The starting design is a helical minibinder of 64 residues, modelled against a DUF4143 domain-containing protein from Methanomicrobia.

Target sequence: MRYLEDTYLVFHLDRFSFKQREQIKSPKKVYAVDTGMVNALAFTFSENIGKLMENTVAVELLRQRSGSGSRLELYYWKDQQHREVDFVIKEGADVARLIQACYDIDDPKTKERELKSLVRAAGELDCRDLLVITWDWECDEEFKGGDIRFVPLWQWLQG

Starting design: NEEEEDIEKYLLLQHFLEGFRLFARKNGDSEKVKDVHEKFMKLYKKDIEKAREFVKEEVLKKIQ

A model of the two together, with the target as the first chain:
Amino acid sequence: MRYLEDTYLVFHLDRFSFKQREQIKSPKKVYAVDTGMVNALAFTFSENIGKLMENTVAVELLRQRSGSGSRLELYYWKDQQHREVDFVIKEGADVARLIQACYDIDDPKTKERELKSLVRAAGELDCRDLLVITWDWECDEEFKGGDIRFVPLWQWLQG
Amino acid sequence: NEEEEDIEKYLLLQHFLEGFRLFARKNGDSEKVKDVHEKFMKLYKKDIEKAREFVKEEVLKKIQ
């Protein structure tokens, strides 16, 4: 029982922090890797398409990390004002990319919140590669000094 | 009952996204991948039984 549970059934994503103590105290985000486990964990995820889309992105990023020979590290970012970025891709000492998964990008309030969080994290982490994965919208946009790419999920999943 | 239908609809969307991730990676035809994504969502919003059949025939069978 225990051995199967330790092998890629769920993926825990740590909070990014420069201080290890803060990282240890922070909640981990949980994503489902196995379809069978996703059915069993239905109560862990919201019933909305945005959370399912975010989980799809998490699983693909885990695949990319595994293919990198552990060169890539994955985190989420959250600050004291509860602004949040879904995925932080760290490559060696550098934060290589910041990723939001956003289904409701056509809602102006949601879009502004997602982009403000993304640009705030970009400044804190010194990262210029800013990506928003959307359901079906493709755009390049400058927001508050950050150049942001919006890429549809289907296109991003192709690689 | 409505609660069971909502759960079933949620699980179908989950099933689509997992299969679609594999389908998109293995399929080199970007216009086909985009088309499958768009058609699923149209069916999912209008006719859940047709959406279920679409996932089986156009996504899950195609990744085997």
């Amino acid at each position: 029982m225990r051995y199967l549970e330790d092998t890629y059934l769920v993926f825990h994503l740590d909070r990014f922090s420069f201080k290890q103590r803060e990282q240890i105290k922070s909640p981990k985000k949980v994503y489902a890797v196995d379809t069978g486990m996703v059915n069993a964990l239905a109560f862990t995820f919201s019933e909305n398409i945005g959370k399912l889309m975010e989980n799809t992105v998490a699983v693909e990023l885990l695949r990319q990390r595994s293919g990198s020979g552990s060169r890539l590290e994955l985190y989420y970012w959250k600050d004291q004002q509860h602004r949040e970025v879904d995925f932080v891709i760290k490559e060696g000492a550098d934060v290589a990319r910041l990723i939001q998964a956003c289904y409701d990008i056509d809602d102006p309030k949601t879009k502004e919140r997602e982009l403000k969080s993304l640009v705030r994290a970009a400044g804190e982490l010194d990262c210029r590669d800013l990506l928003v994965i959307t359901w079906d919208w493709e755009c390049d946009e400058e927001f508050k000094g950050g150049d942001i790419r919006f890429v549809p999920l289907w296109q991003w999943l192709q690689g | 009952n409505e609660e069971e239908e909502d759960i079933e609809k949620y699980l179908l969307l989950q099933h689509f996204l997992e299969g679609f991730r594999l389908f998109a990676r293995k399929n080199g035809d970007s216009e086909k991948v985009k088309d499958v994504h768009e058609k699923f969502m149209k069916l999912y919003k209008k006719d859940i039984e047709k959406a279920r059949e679409f996932v089986k025939e156009e996504v899950l069978k195609k990744i085997q």

The binder's first helix lies along target L52, W135 and L157, with two arginines reaching target E60. Its second helix covers target W135 and W154. The structures are predictions, and every effect on binding reflects a computational assessment of the modelled interface rather than a measurement.

## Trial 1: positions 18 and 34

The binder changes from E to G at position 18 and K to R at position 34, whose original side chains touch target T35 and W154, respectively. The calculation disfavors the pair. G18 has no steady contact, while R34 stays against the tryptophan. Glycine may loosen the first helix, but the two effects cannot be separated.

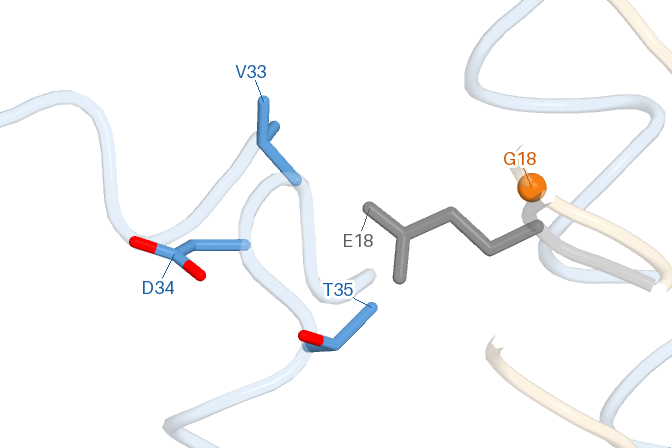
E to G at position 18 near target D34 and T35, with the old side chain gray, the new one orange and target residues blue. Here and below, any dashes link polar atoms that lie close in one sampled model; only those that persist from model to model count as bonds in the text.

## Trial 2: position 37

In the binder's second helix, H37 rests against target W135 and W154. Replacing H with F at position 37 is predicted to strengthen binding, and the change is kept. F37 has the same partners, so its less polar ring probably suits the two tryptophans better.

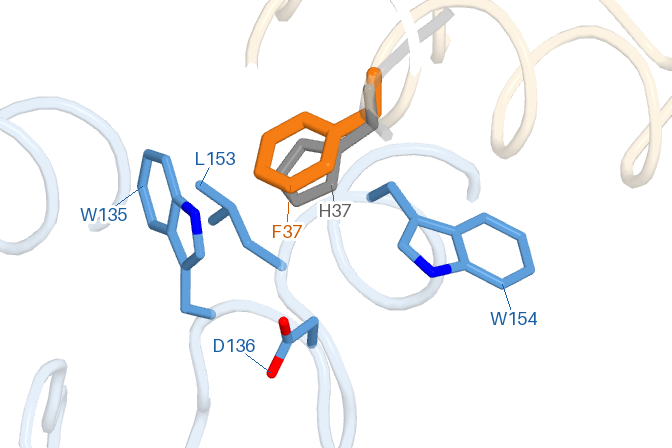
H to F at position 37 beside target W135 and W154.

## Trial 3: positions 11 and 17

Two first-helix leucines change: L to V at position 11, which grazes target A42, and L to Y at position 17, which sits on target L52 and W135. The predicted effect is strongly negative. No reliable binding arrangement emerges, so new contacts cannot be read. Tyrosine might crowd a hydrophobic site, although valine may also contribute.

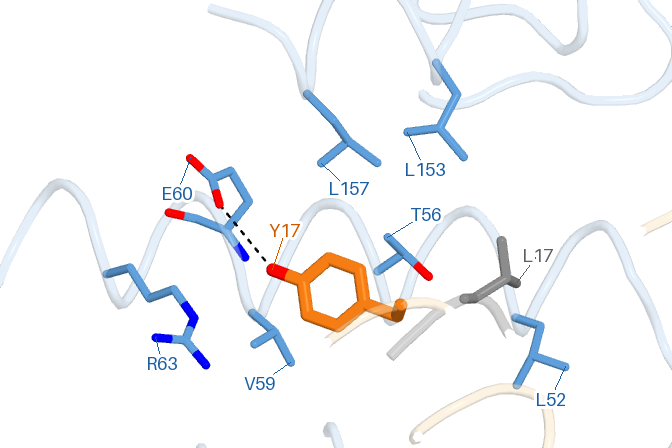
L to Y at position 17 near target L52, T56 and L153.

## Trial 4: position 18

In the best design so far, binder E18 only brushes target D34. Changing E to L at position 18 is heavily disfavored by the calculation. Leucine makes only glancing contact with target T35 and V59, perhaps placing a nonpolar group at a polar edge with little packing in return.

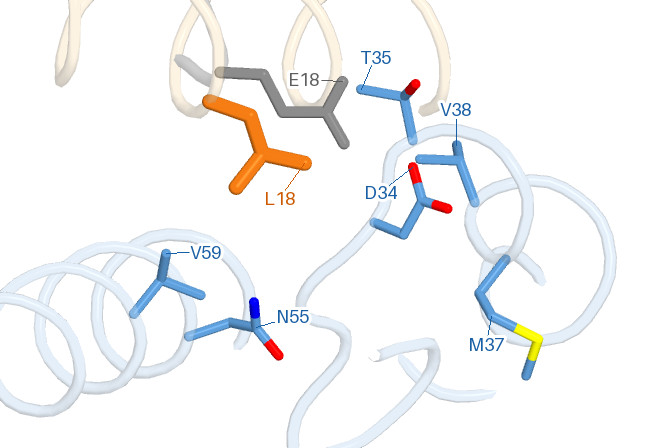
E to L at position 18 near target D34, T35 and V59.

## Trial 5: position 11

Binder L11, in faint contact with target A42, is replaced next: L to I at position 11. Predicted binding is essentially unchanged, and leucine stays. Isoleucine just reaches target V38, suggesting that neither side chain is tightly enclosed.

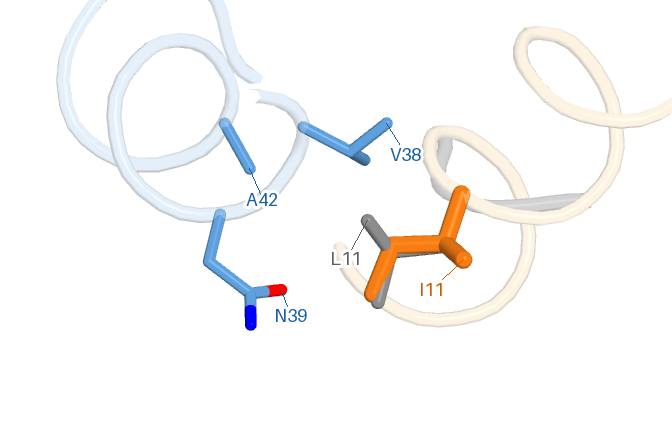
L to I at position 11 near target V38 and A42.

## Trial 6: position 20

The ring of binder F20 lies against target W154 and L157. Going from F to I at position 20 is predicted to weaken binding greatly. I20 scarcely reaches target L157, and binder S30 loses its hydrogen bond to target Q158. The shorter, branched side chain probably cannot span the surface that the ring covers.

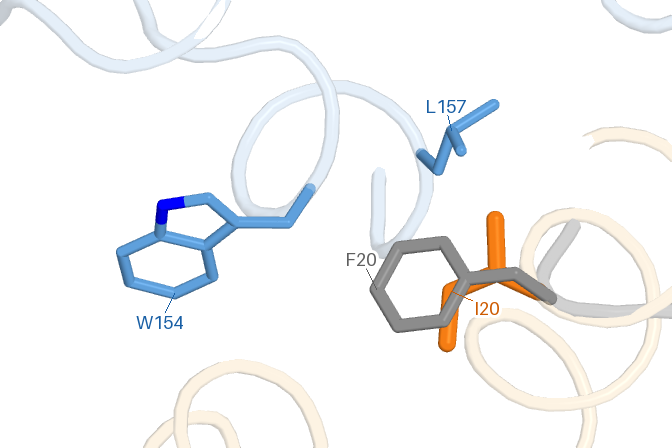
F to I at position 20 beside target W154 and L157.

## Trial 7: position 13

This trial makes the replacement L to A at position 13, where the binder meets target I49 and L52. The calculation strongly disfavors it. Alanine retains only slight contact with both, likely leaving a gap in the hydrophobic packing.

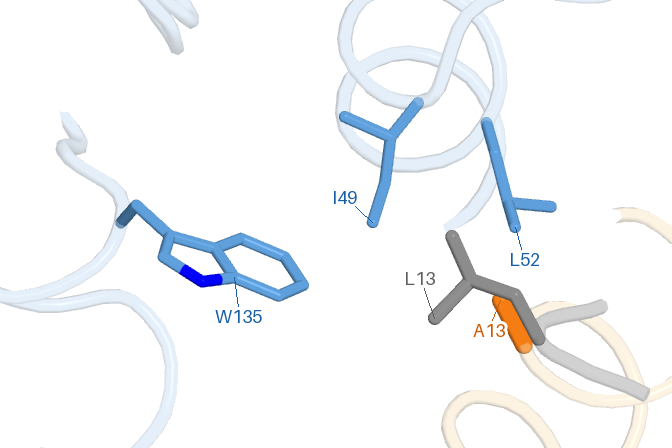
L to A at position 13 beside target I49 and L52.

## Trial 8: position 33

Binder V33 fits against target W154 and Q158. For V to I at position 33, the predicted effect is negative. Isoleucine keeps these neighbors, but the backbone of binder N27 loses its hydrogen bond to target Q158. The added bulk may disturb a close fit.

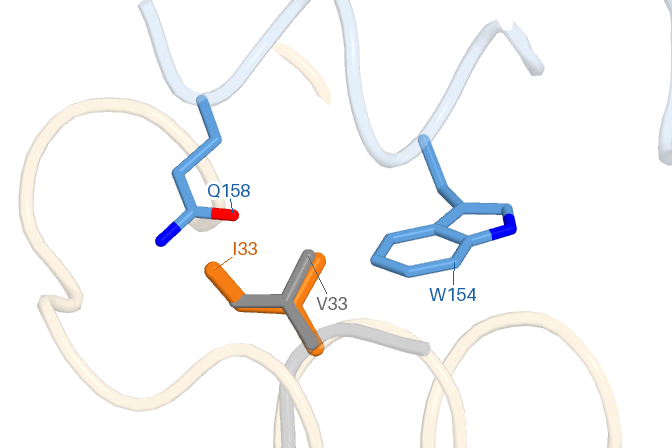
V to I at position 33 beside target W154 and Q158.

## Trial 9: positions 11 and 21

The replacements are L to Y at position 11 and R to K at position 21. Binder L11 skims target A42, while R21 touches target T56, V59 and L157 and forms a salt bridge with target E60, close to the like-charged R63. Together they are predicted to weaken binding sharply.

Y11 meets target V38 and hydrogen-bonds to target N39, while K21 keeps only target L157. Binder E3 gains contact with target F43, and binder A24 leaves target L157. This pattern suggests a shifted helix, though neither replacement can be blamed alone.

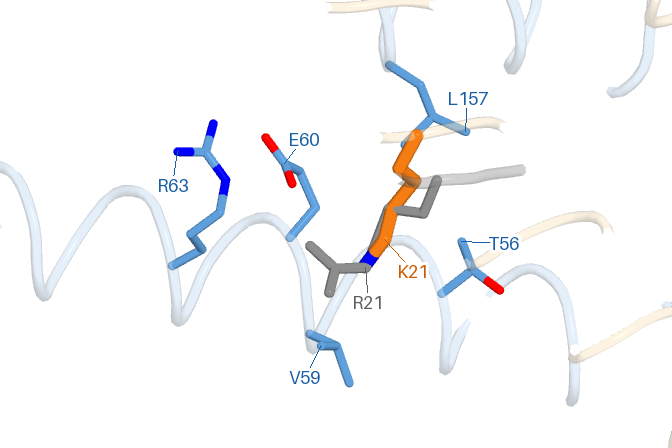
R to K at position 21 near target E60, R63 and L157.

## Trial 10: positions 18 and 34

E to G at position 18 and K to R at position 34 return, now in the binder carrying F37. Here E18 grazes target D34 and K34 lies on target W154. Once again the calculation disfavors the pair. Both contacts persist, so they do not explain the result.

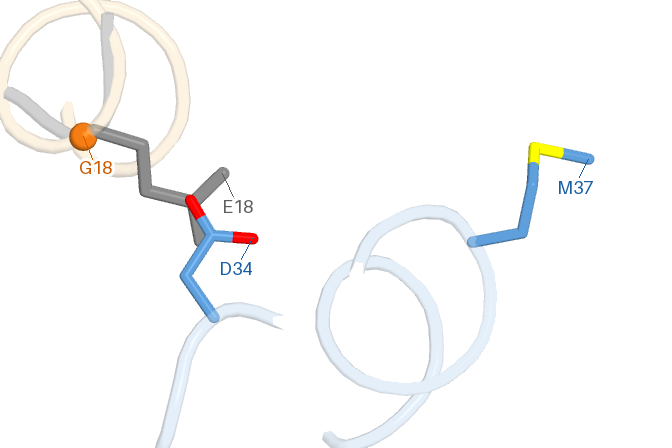
E to G at position 18 near target D34 and M37.

## Trial 11: positions 15 and 38

Neither binder H15 nor E38 touches the target consistently. The trial combines H to E at position 15 with E to R at position 38. The predicted effect is positive, and both are carried forward. E15 remains without a partner, whereas R38 forms a salt bridge with target D136. Reversing the charge near this aspartate is a plausible cause, but it is not tested alone.

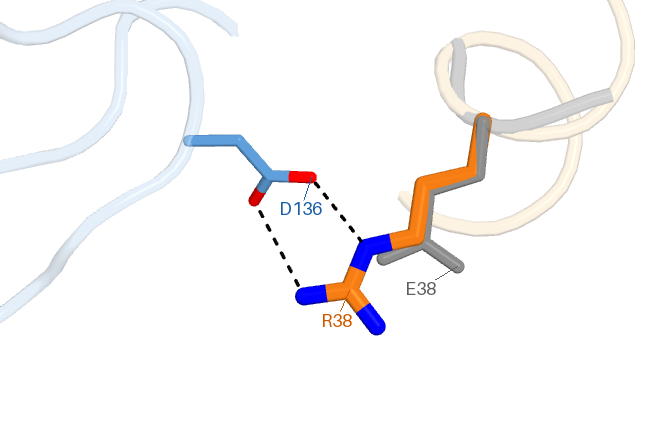
E to R at position 38 beside target D136.

## Trial 12: position 14

Binder Q14 now hydrogen-bonds to target T35 and rests on target T35 and L52. With Q to E at position 14, the calculation shows no clear preference, so glutamine remains. E14 contacts target V38 and L52 without that hydrogen bond, which therefore seems dispensable.

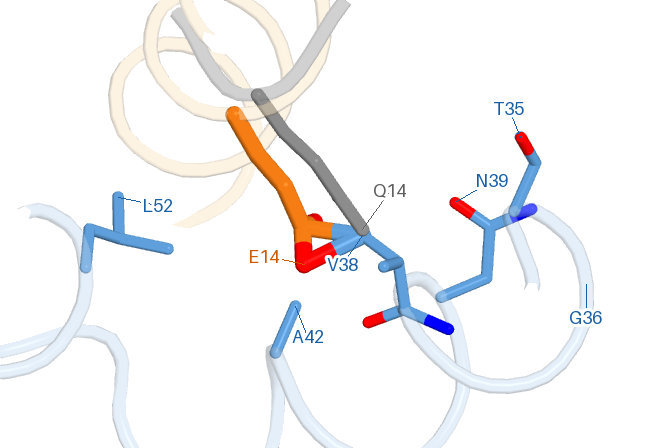
Q to E at position 14 near target T35, V38 and L52.

## Trial 13: position 21

Binder R21 still spans target T56, V59, E60 and L157. Replacing R with A at position 21 leaves predicted binding about the same, and is not adopted. Alanine touches only target L157. The salt bridge to target E60 may be offset by repulsion from target R63, and its loss alone is unlikely to explain trial 9.

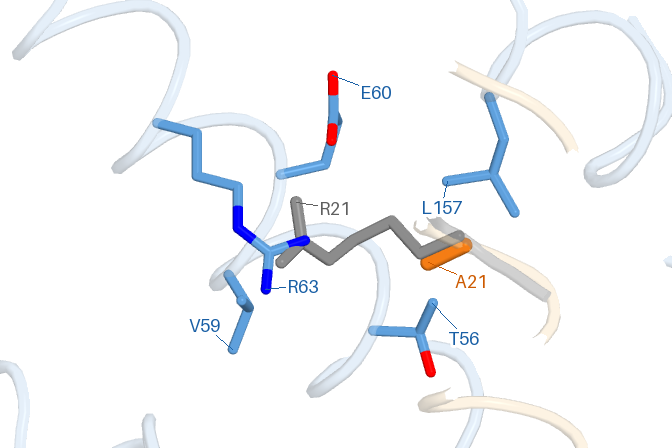
R to A at position 21 near target E60, R63 and L157.

## Trial 14: position 14

Next is Q to A at position 14, where the glutamine engages target T35 and L52. The calculation favors this replacement, which joins the best design so far. A14 sits against target V38 and L52, binder L11 settles onto target V38 and N39, and binder E18 onto target D34. Since glutamate brought no gain here, small size probably matters, letting the helix approach more closely.

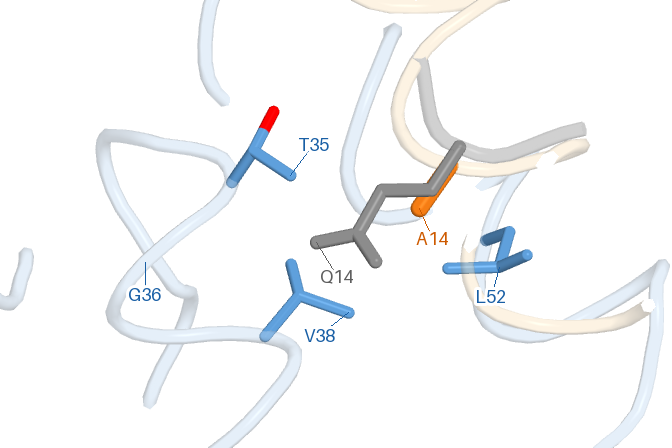
Q to A at position 14 beside target V38 and L52.

## Trial 15: position 48

I48, in the binder's third helix, has no steady target contact. The predicted effect of I to L at position 48 is neutral, and isoleucine stays. Leucine is likewise away from the interface.

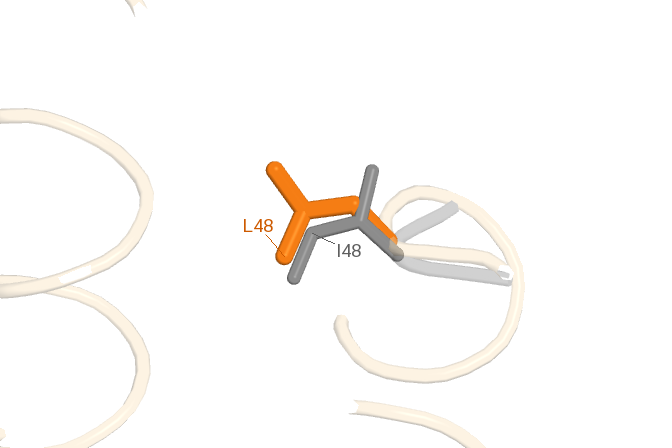
I to L at position 48, with no target residue close enough to draw.

## Trial 16: position 11

Binder L11 now lies on target V38 and N39. Exchanging L for F at position 11 makes little difference to the calculation, so leucine is retained. The ring contacts target N39 and A42, apparently trading one comparable surface for another.

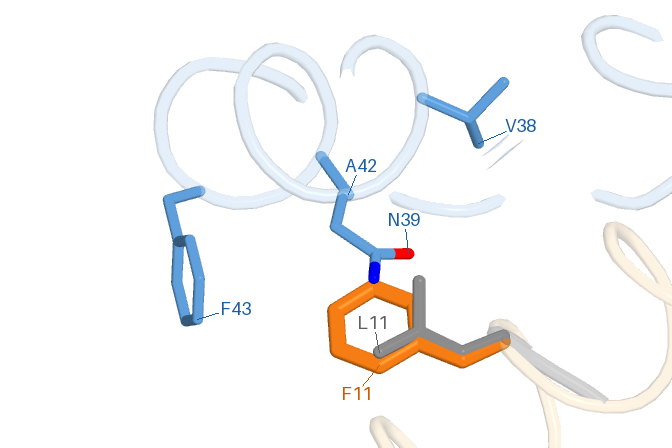
L to F at position 11 near target V38, N39 and A42.

## Trial 17: position 10

Binder Y10 covers target E47, N48 and L52. Y to F at position 10 is neither favored nor disfavored by the calculation, and is set aside. F10 adds contact with target F45, while binder E18 loses its contact with target D34 and its hydrogen bonds to target T35. Gains and losses may cancel.

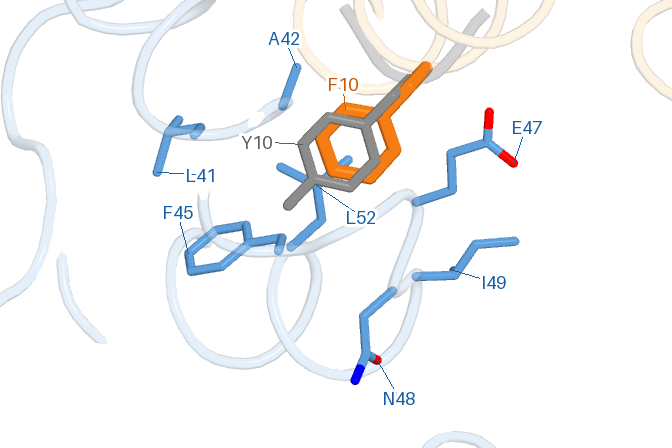
Y to F at position 10 near target F45, E47, N48 and L52.

## Trial 18: position 27

In the binder's loop, the backbone of N27 hydrogen-bonds to target Q158. After N to K at position 27, predicted binding holds steady, and the design is left as it was. K27 only brushes that glutamine, suggesting that the bond contributes little and that its loss may not account for trial 8.

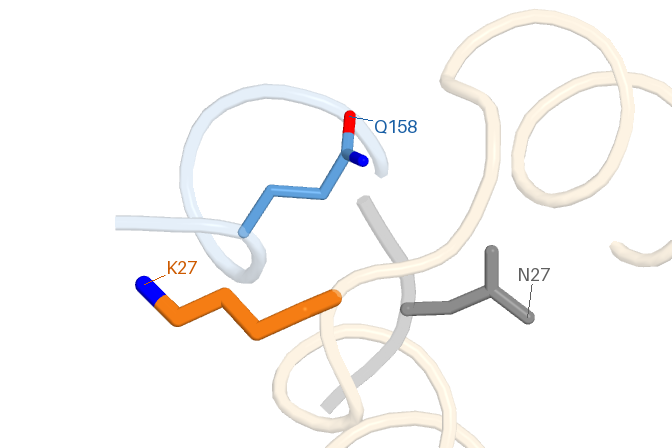
N to K at position 27 beside target Q158.

## Trial 19: positions 18 and 41

This trial pairs E to S at position 18 with M to R at position 41. Binder E18 touches target D34 and hydrogen-bonds to target T35, and M41 rests on target W135. The combined predicted effect is negligible, and neither is kept.

S18 hydrogen-bonds to target D34 and, through its backbone, to target T35. R41 stays on target W135 and hydrogen-bonds to target Y103. Binder F37 also reaches target L153. Opposing effects could be hidden within the pair.

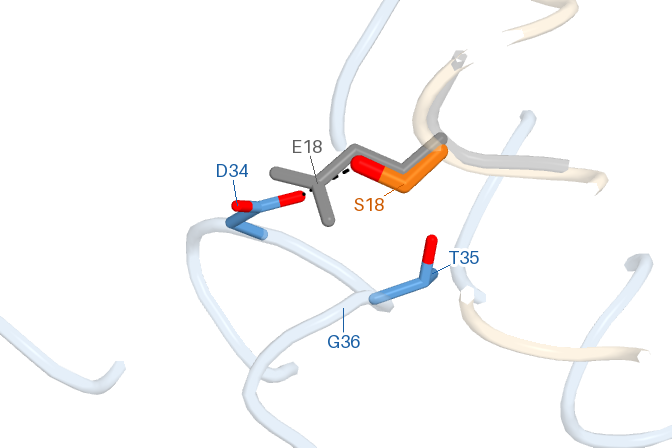
E to S at position 18 beside target D34 and T35.

## The final design

The best design overall carries Q to A at position 14, H to E at position 15, H to F at position 37 and E to R at position 38. Its interface is confidently modelled, and the calculation favors it greatly over the start.

Final design: NEEEEDIEKYLLLAEFLEGFRLFARKNGDSEKVKDVFRKFMKLYKKDIEKAREFVKEEVLKKIQ

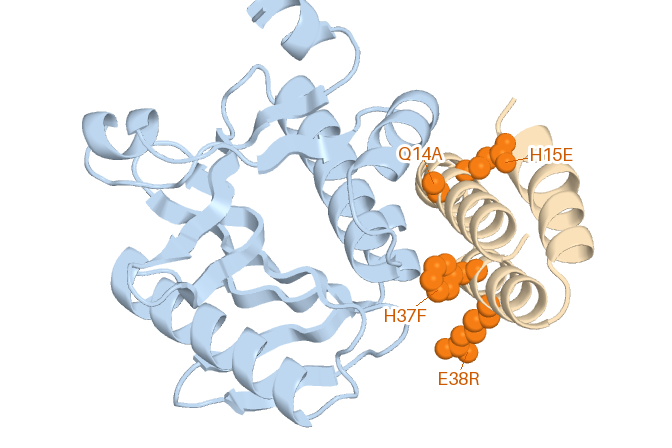
The final complex, with the target pale blue, the binder pale orange and side chains that differ from the start as orange spheres.

## What the target asks of a binder

The predictions favor well-fitted hydrophobic side chains: binder L13 against target I49 and L52, F20 against target W154 and L157, and F37 against target W135 and W154. Binder L17 belongs to this surface too, although it was never varied alone. Alanine is preferred at position 14 and valine over isoleucine at position 33.

At the edges, the predictions lean toward a polar residue at binder position 18, near target D34 and T35, and toward R38 facing target D136, a result obtained only together with E15. Binder positions 10, 11, 21, 27 and 48 tolerate the single replacements tried.

The calculations argue against shrinking binder L13 or F20, enlarging V33, or placing leucine at position 18. They also disfavor the binder pairs G18 with R34, V11 with Y17, and Y11 with K21.